The target is the response regulatory domain of the DNA-binding transcriptional regulator NtrC from Bradyrhizobium sp.

Target sequence: SILVADDDTAIRTVLNQALSRAGYEVRLTGNAATLWRWVSQGEGDLVITDVVMPDENAFDLLPRIKKMRPNLPVIVMSAQNTFMTAIRPSERGAYEYLPKPFDLKELITIVGRAL

Starting Fv, numbered sequentially along each chain: VH: EVQLQQSGTVLARPGASVKMSCEASGYTFTDYFVHWLKKRPGQGLEWIGTIFPGNGDTSYNQRFKGKAKLTAVTSTSTAYMELSSLTNEDSAVYYCTRMPFDKATLKILDYWGQGTTLTVSS VL: DIQMTQTTSSLSASLGDRVTISCRASQDINKYLTWYQQKPDGTVKLLIYYANKLHSGVPSRFSGSGSGTDYSLTISNLEQEDVANYFCQQSLREKLTFGGGTKLEIK

Computed backbone of the complex, before any changes:
Amino acid sequence: SILVADDDTAIRTVLNQALSRAGYEVRLTGNAATLWRWVSQGEGDLVITDVVMPDENAFDLLPRIKKMRPNLPVIVMSAQNTFMTAIRPSERGAYEYLPKPFDLKELITIVGRAL
Amino acid sequence: EVQLQQSGTVLARPGASVKMSCEASGYTFTDYFVHWLKKRPGQGLEWIGTIFPGNGDTSYNQRFKGKAKLTAVTSTSTAYMELSSLTNEDSAVYYCTRMPFDKATLKILDYWGQGTTLTVSS
Amino acid sequence: DIQMTQTTSSLSASLGDRVTISCRASQDINKYLTWYQQKPDGTVKLLIYYANKLHSGVPSRFSGSGSGTDYSLTISNLEQEDVANYFCQQSLREKLTFGGGTKLEIK
């Protein structure tokens, strides 16, 4: 199953439909708190998350995810490389990156690689 | 040919509700978001919200929650917006426009309806 | 909220001129900027997306530029059909916001 966090409804709609049509089971949320709850309960085989969300940003959330579940793949979506520029260079290899704007082929390709 | 045909001019009294339509043709209705915009004289366009007819997902500008309700009927390829508890502030031209599903991160509005004028007067 | 400002509300120019219409965002929008043309009959057309990419079917005399908070639409070799209102839209956030528009007239 894939856990998705993005506060943009259109992006969540696109991800839900595209990933479901590709055969994946998907759970989606608009906030970081729900994503963290799912991860901490042991759910999900892959995380796809936006950098900026209304309650928490990726600088604080994603390191906690990797500390708790080091083998859980994480794909970071961003309109800019702000996450990559703010994170230490030694930590940048822990995440896959999907720059916005992206098309459906890019999405499916990166998801397949991460799993 | 892609077209979004909006319903005609509406005259309404304060406190009433109106439901306006946006009939799509020339494309697969369930593959595109429909956005609704408000235009008052001397002001820029204001985003009301969006609906994805393929599954009914909606999102609203917080200023229009409780004011606007977006629906879609796929069998007739028609999107609707209902405005409730009308006041003079609701007098405006309302546009429907579409946004491609596969390029939603760009949020471009590639085809627009002609607009529906709503006048609310006592 | 990201506010979009077009300080010039109207512009008058001659056929054949080159004009530039400006749009400013209240914060960095990383080229997520779209330009639209609304003709006097009310018809709206997409011109430029992602700051500088020309939409299919739009004449090459239209071009866009800018980054960060400052963006411009340039129209070269003005034609009579270019009489219109031009407005910008930020496309970074789900809550779309629009500039107030710049009406272009031919003198």

Every structure and every verdict on binding here comes from computation, not from measurement.

The first mutant is VH F52Q, in CDR-H2, where the phenylalanine rests against target helix residues T13 and Q17. It comes out behind the starting design in the prediction. Glutamine reaches only T13, and VH D57 loses its hydrogen bond to that residue. A broad ring probably covers this helix face better than a flexible polar chain.

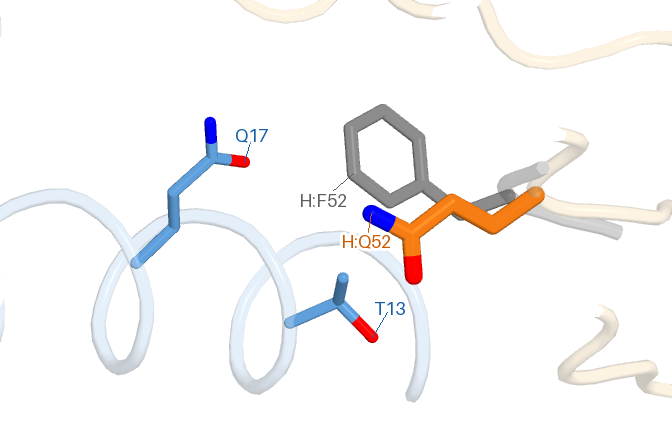
VH F52Q beside target T13 and Q17, with the old side chain gray, the new one orange and target residues blue. The close-ups each come from a single predicted structure, whose polar contacts are dashed; the description keeps to bonds found in a majority of the models.

VL Y32Q replaces a CDR-L1 tyrosine that lies against target A79 and P101 and hydrogen bonds to the K100 backbone. The swap is computed to be favorable, and this becomes the working design. Glutamine only grazes those residues, and VL E94 loses a hydrogen bond to target T9, so the contacts don't explain the gain.

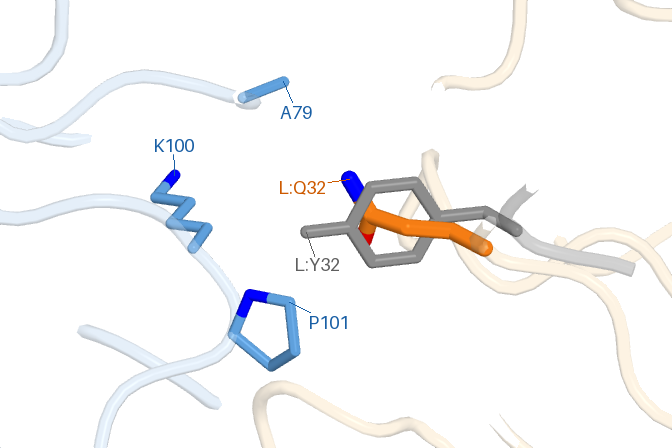
VL Y32Q with target A79, K100 and P101.

Next come VH T58K, T105V and L106A with VL E94N. VH T58 skims target T9. In CDR-H3, T105 contacts target I11, P101 and F102 and hydrogen bonds to the F102 backbone, while L106 leans on P101. VL E94 hydrogen bonds to the target backbone at T9 and A10. The mutant falls far behind in the prediction. VH V105 stays in place but lacks a hydroxyl, A106 hardly reaches P101, and VL N94 touches only target D8. The lost backbone bonds are plausible culprits, though this mutant cannot separate them.

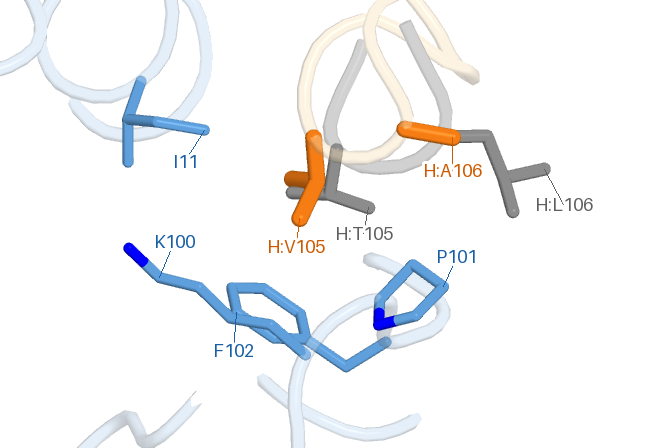
VH T105V and L106A with target I11, K100, P101 and F102.

VH A104V changes a CDR-H3 alanine that just brushes target V14. It comes out ahead in the prediction and joins the working design. Valine nestles against target A10, I11 and V14, and VH D102 gains contact with target L104. The added methyl groups likely fill hydrophobic space that alanine leaves open.

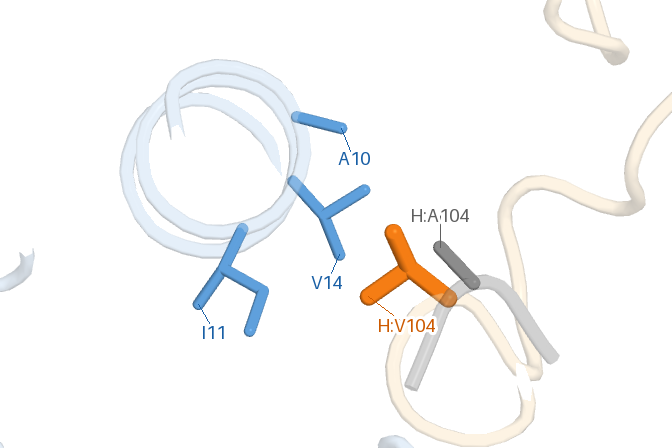
VH A104V with target A10, I11 and V14.

VH F101V is combined with VL N30S, Y50S and R93Y. VH F101 covers target V14, Q17 and L104, VL N30 meets A79, VL Y50 meets P101, and VL R93 has no lasting contact. The set is computed to be strongly unfavorable. VH V101 retains only V14, and VH D102 leaves target L104. On VL, S30 makes glancing contact, while S50 and Y93 hold none. Thinning several contacts at once may be the problem.

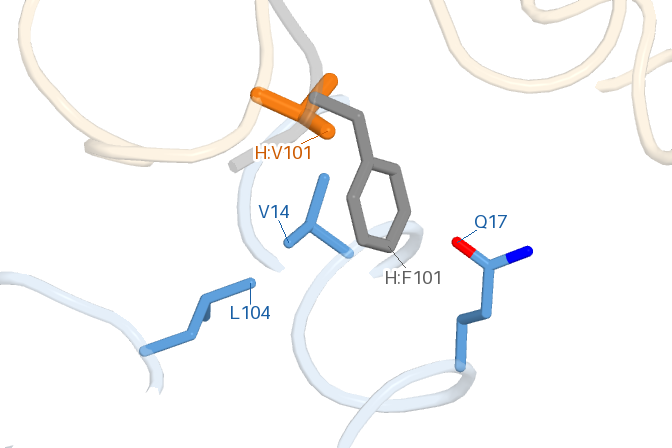
VH F101V with target V14, Q17 and L104.

VH F101A, on its own, removes that same ring from target V14, Q17 and L104. The prediction is essentially level, so the working design stays. Alanine scarcely touches V14, but VH F52 picks up Q17, which may compensate. The ring looks dispensable, making its removal an unlikely sole cause of the previous drop.

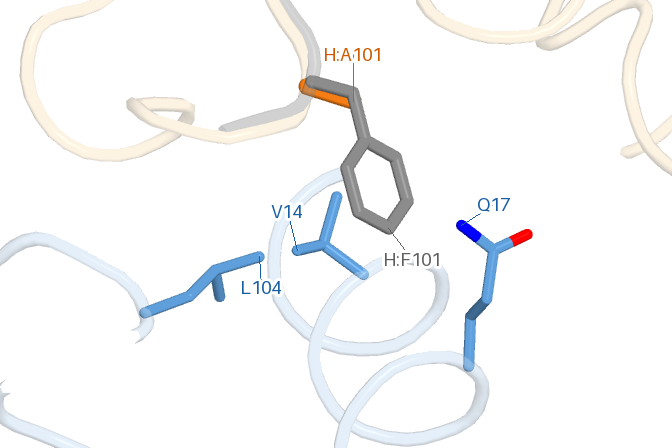
VH F101A with target V14, Q17 and L104.

VL E94N now appears alone. This CDR-L3 glutamate sits against target T9 and the like-charged D8, and hydrogen bonds to the backbone of T9 and A10. The swap is computed to be strongly unfavorable. Asparagine keeps the D8 contact but loses the backbone bonds. T9 and A10 begin a helix, where exposed NH groups and the helix dipole suit a carboxylate, and that apparently outweighs repulsion from D8. This swap could account for much of the earlier drop in the mutant containing it.

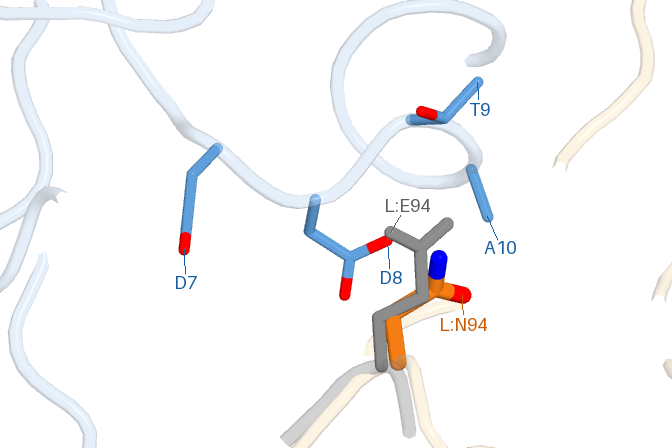
VL E94N with target D7, D8, T9 and A10.

In CDR-L2, VL Y50L exchanges the tyrosine lying on target P101. The computed result is about even, and the swap is not kept. Leucine makes the same contact, suggesting that nonpolar surface serves here as well as a ring.

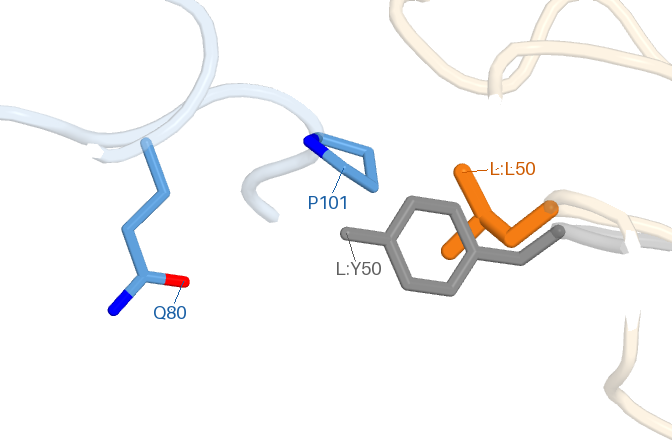
VL Y50L with target Q80 and P101.

Another mutant carries VH F33P, F52Y and T58R plus VL R93M. VH F33, in CDR-H1, spans target A10, T13 and V14, VH F52 contacts T13, and VH T58 grazes T9. VL R93 has no regular partner. It comes out far behind in the prediction, with no reliable placement on the target and so no contacts to interpret. Proline might distort CDR-H1, but that is a guess.

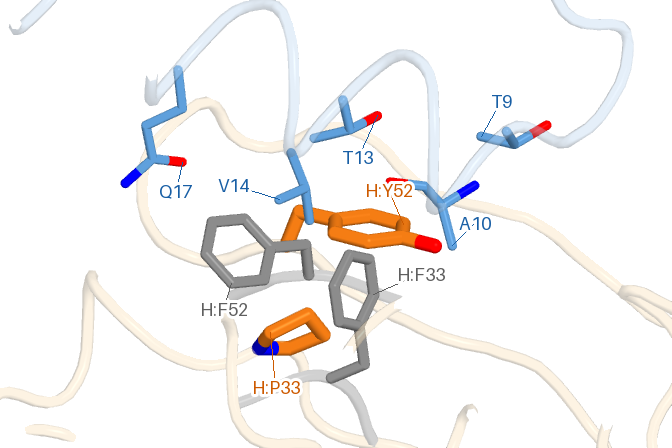
VH F52Y and F33P with target T9, A10, T13, V14 and Q17.

VH F33G, T105L and L106V go in with VL N30F. The old residues touch, respectively, the target's A10/T13/V14 face, the I11 and K100–F102 patch, P101, and A79. The combination is computed to be unfavorable. VH G33 loses contact, L105 gives up P101 and the F102 backbone bond, and V106 stays on P101. VL F30 extends to target Q80 and T82, and VH D31 gains a salt bridge to target R21. These additions seemingly cannot offset the losses, which also include CDR-H3 contacts with target L104.

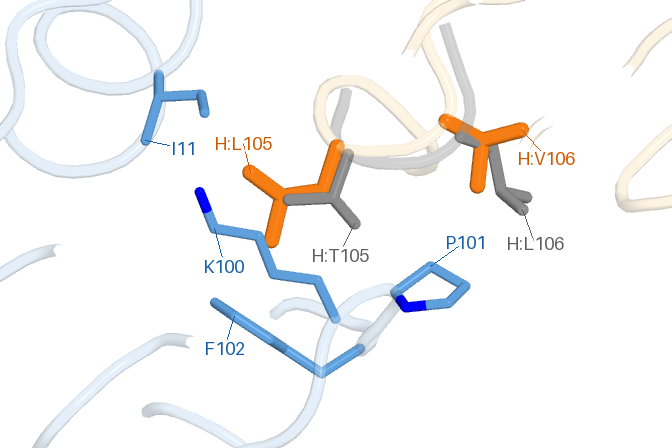
VH T105L and L106V with target I11, K100, P101 and F102.

VH M99I alters a CDR-H3 methionine with only a faint touch on target A10. The prediction puts it far behind. Isoleucine has no persistent target contact, but so small a loss hardly explains the result. Perhaps methionine supports the loop in a way a β-branched residue cannot.

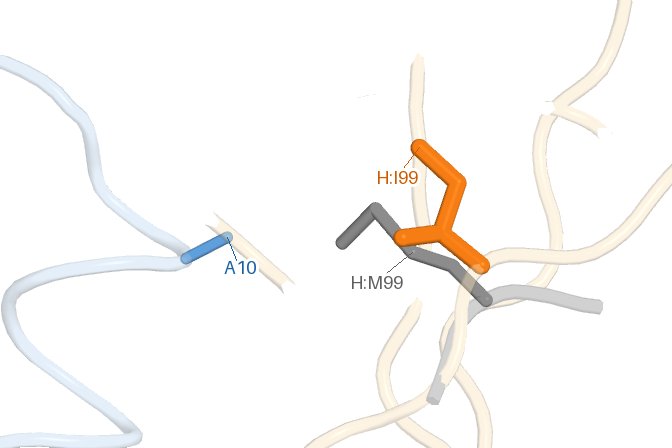
VH M99I with target A10.

VH F33L and F101A are then joined by VL Q32F and E94D. Beforehand, VH F33 covers target A10, T13 and V14, and VH F101 covers V14, Q17 and L104. VL Q32 skims target A79, K100 and P101, while VL E94 bonds to the T9/A10 backbone. This mutant comes out ahead in the prediction, and all its swaps enter the working design.

VH L33 holds A10 and V14, and A101 touches V14. VH F52 spreads onto V14 and Q17, and VH N55 hydrogen bonds to T13. VL F32 settles against A79, K100 and P101. VL D94 keeps the backbone bonds and adds hydrogen bonds to target D8 and T9. The shorter acid may cap the helix more neatly, but no single swap can claim the gain.

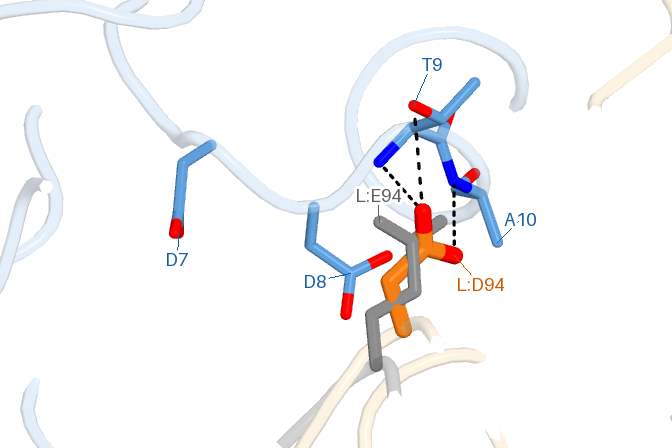
VL E94D with target D7, D8, T9 and A10.

The next set is VH K103L and V104Y with VL N30H and D94N. VH K103 forms a salt bridge with target D103, and VH V104 sits against A10, I11 and V14. VL N30 bonds to the target's A79 backbone, and VL D94 to the helix start. The set is computed to be strongly unfavorable, and no dependable binding arrangement emerges. Asparagine at VL 94 is again suspect, though the removed lysine or a crowded tyrosine could contribute.

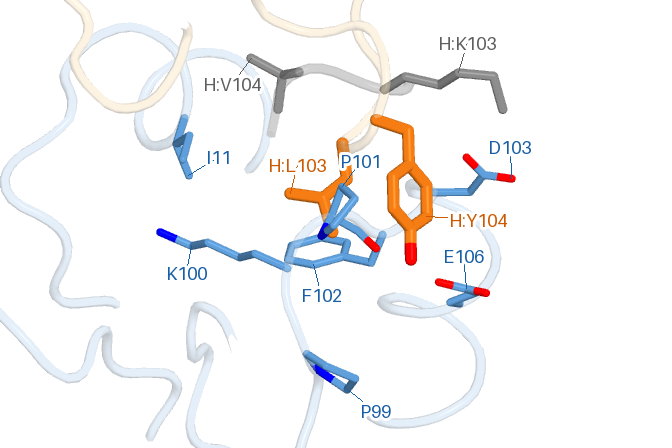
VH V104Y and K103L, laid onto the earlier design's pose, with target I11, P99, K100, P101, F102, D103 and E106.

VH G54S adds a side chain to a CDR-H2 glycine that just reaches target Q17. The prediction is about unchanged, and glycine stays. Serine hydrogen bonds to target Q17 and R21, but exposed bonds like these may gain little over bonds to water.

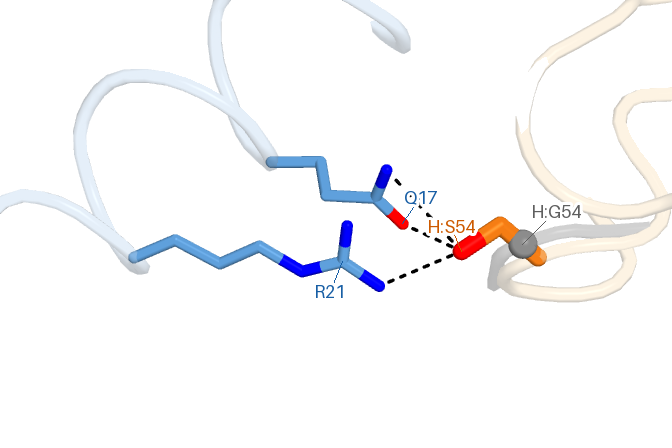
VH G54S with target Q17 and R21.

VH F52T swaps the ring now spanning target T13, V14 and Q17. It comes out behind in the prediction. Threonine keeps only T13, VH N55 loses its bond to T13, and VH D102 leaves target L104. As with glutamine, a smaller polar residue seems to cover too little helix.

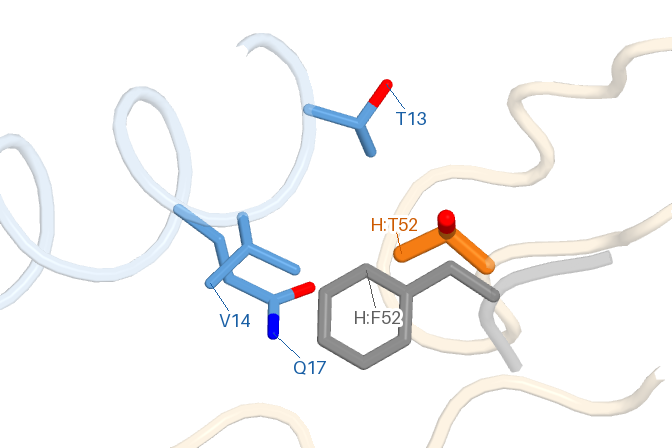
VH F52T with target T13, V14 and Q17.

VH G54L, V104N and T105H are combined with VL F32G. VH G54 brushes target Q17, VH V104 meets A10, I11 and V14, VH T105 bonds to the F102 backbone, and VL F32 lies on A79, K100 and P101. The mutant is computed to be strongly unfavorable, and its position on the target is uncertain. Disrupting the CDR-H3 fit against hydrophobic residues is one possible cause.

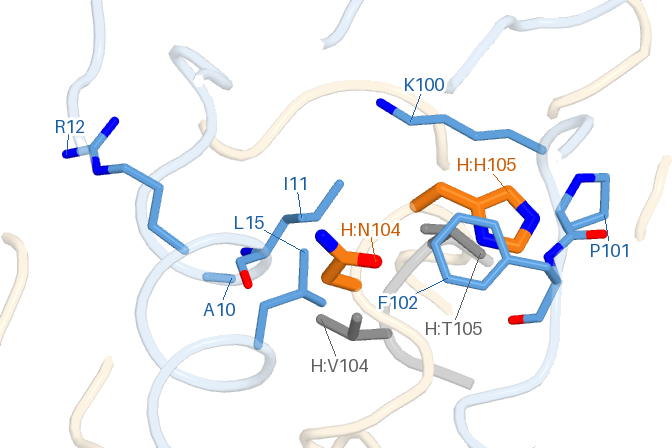
VH V104N and T105H, laid onto the earlier design's pose, with target A10, I11, R12, L15, K100, P101 and F102.

The best design overall carries VH F33L, F101A and A104V with VL Y32F and E94D. It comes out far ahead of the start in the prediction, with a confidently modelled interface.

Final sequences: VH: EVQLQQSGTVLARPGASVKMSCEASGYTFTDYLVHWLKKRPGQGLEWIGTIFPGNGDTSYNQRFKGKAKLTAVTSTSTAYMELSSLTNEDSAVYYCTRMPADKVTLKILDYWGQGTTLTVSS VL: DIQMTQTTSSLSASLGDRVTISCRASQDINKFLTWYQQKPDGTVKLLIYYANKLHSGVPSRFSGSGSGTDYSLTISNLEQEDVANYFCQQSLRDKLTFGGGTKLEIK

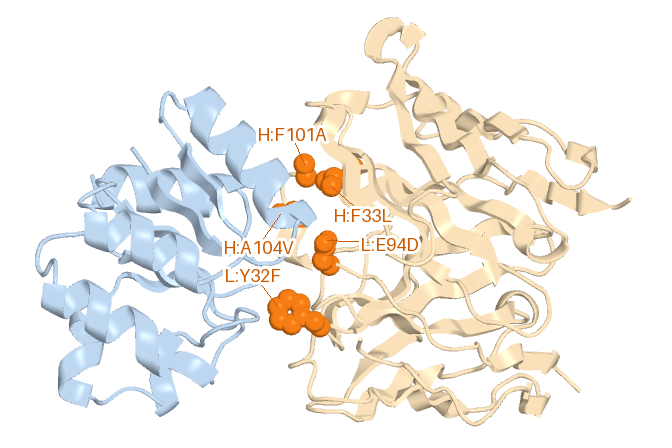
The whole final complex, with the target pale blue, the binder pale orange and side chains that differ from the start as orange spheres.

For this target, the predictions favor an acid at VL 94 facing the helix start at T9 and A10, despite nearby D8. Along that helix they favor a compact hydrophobe at VH 104 and phenylalanine at VH 52, with leucine accommodated at VH 33 and alanine sufficient at VH 101.

At the target's K100–D103 loop, the best model has VH T105 bonding to the backbone and VH L106, VL F32 and VL Y50 surrounding P101. VH K103 and K107 pair with target D103 and D8. Most of these preferences are less certain, since they are not tested singly.

The predictions argue against asparagine at VL 94, smaller polar residues at VH 52 and isoleucine at VH 99, and show no clear reward for extra hydrogen bonds from VH 54.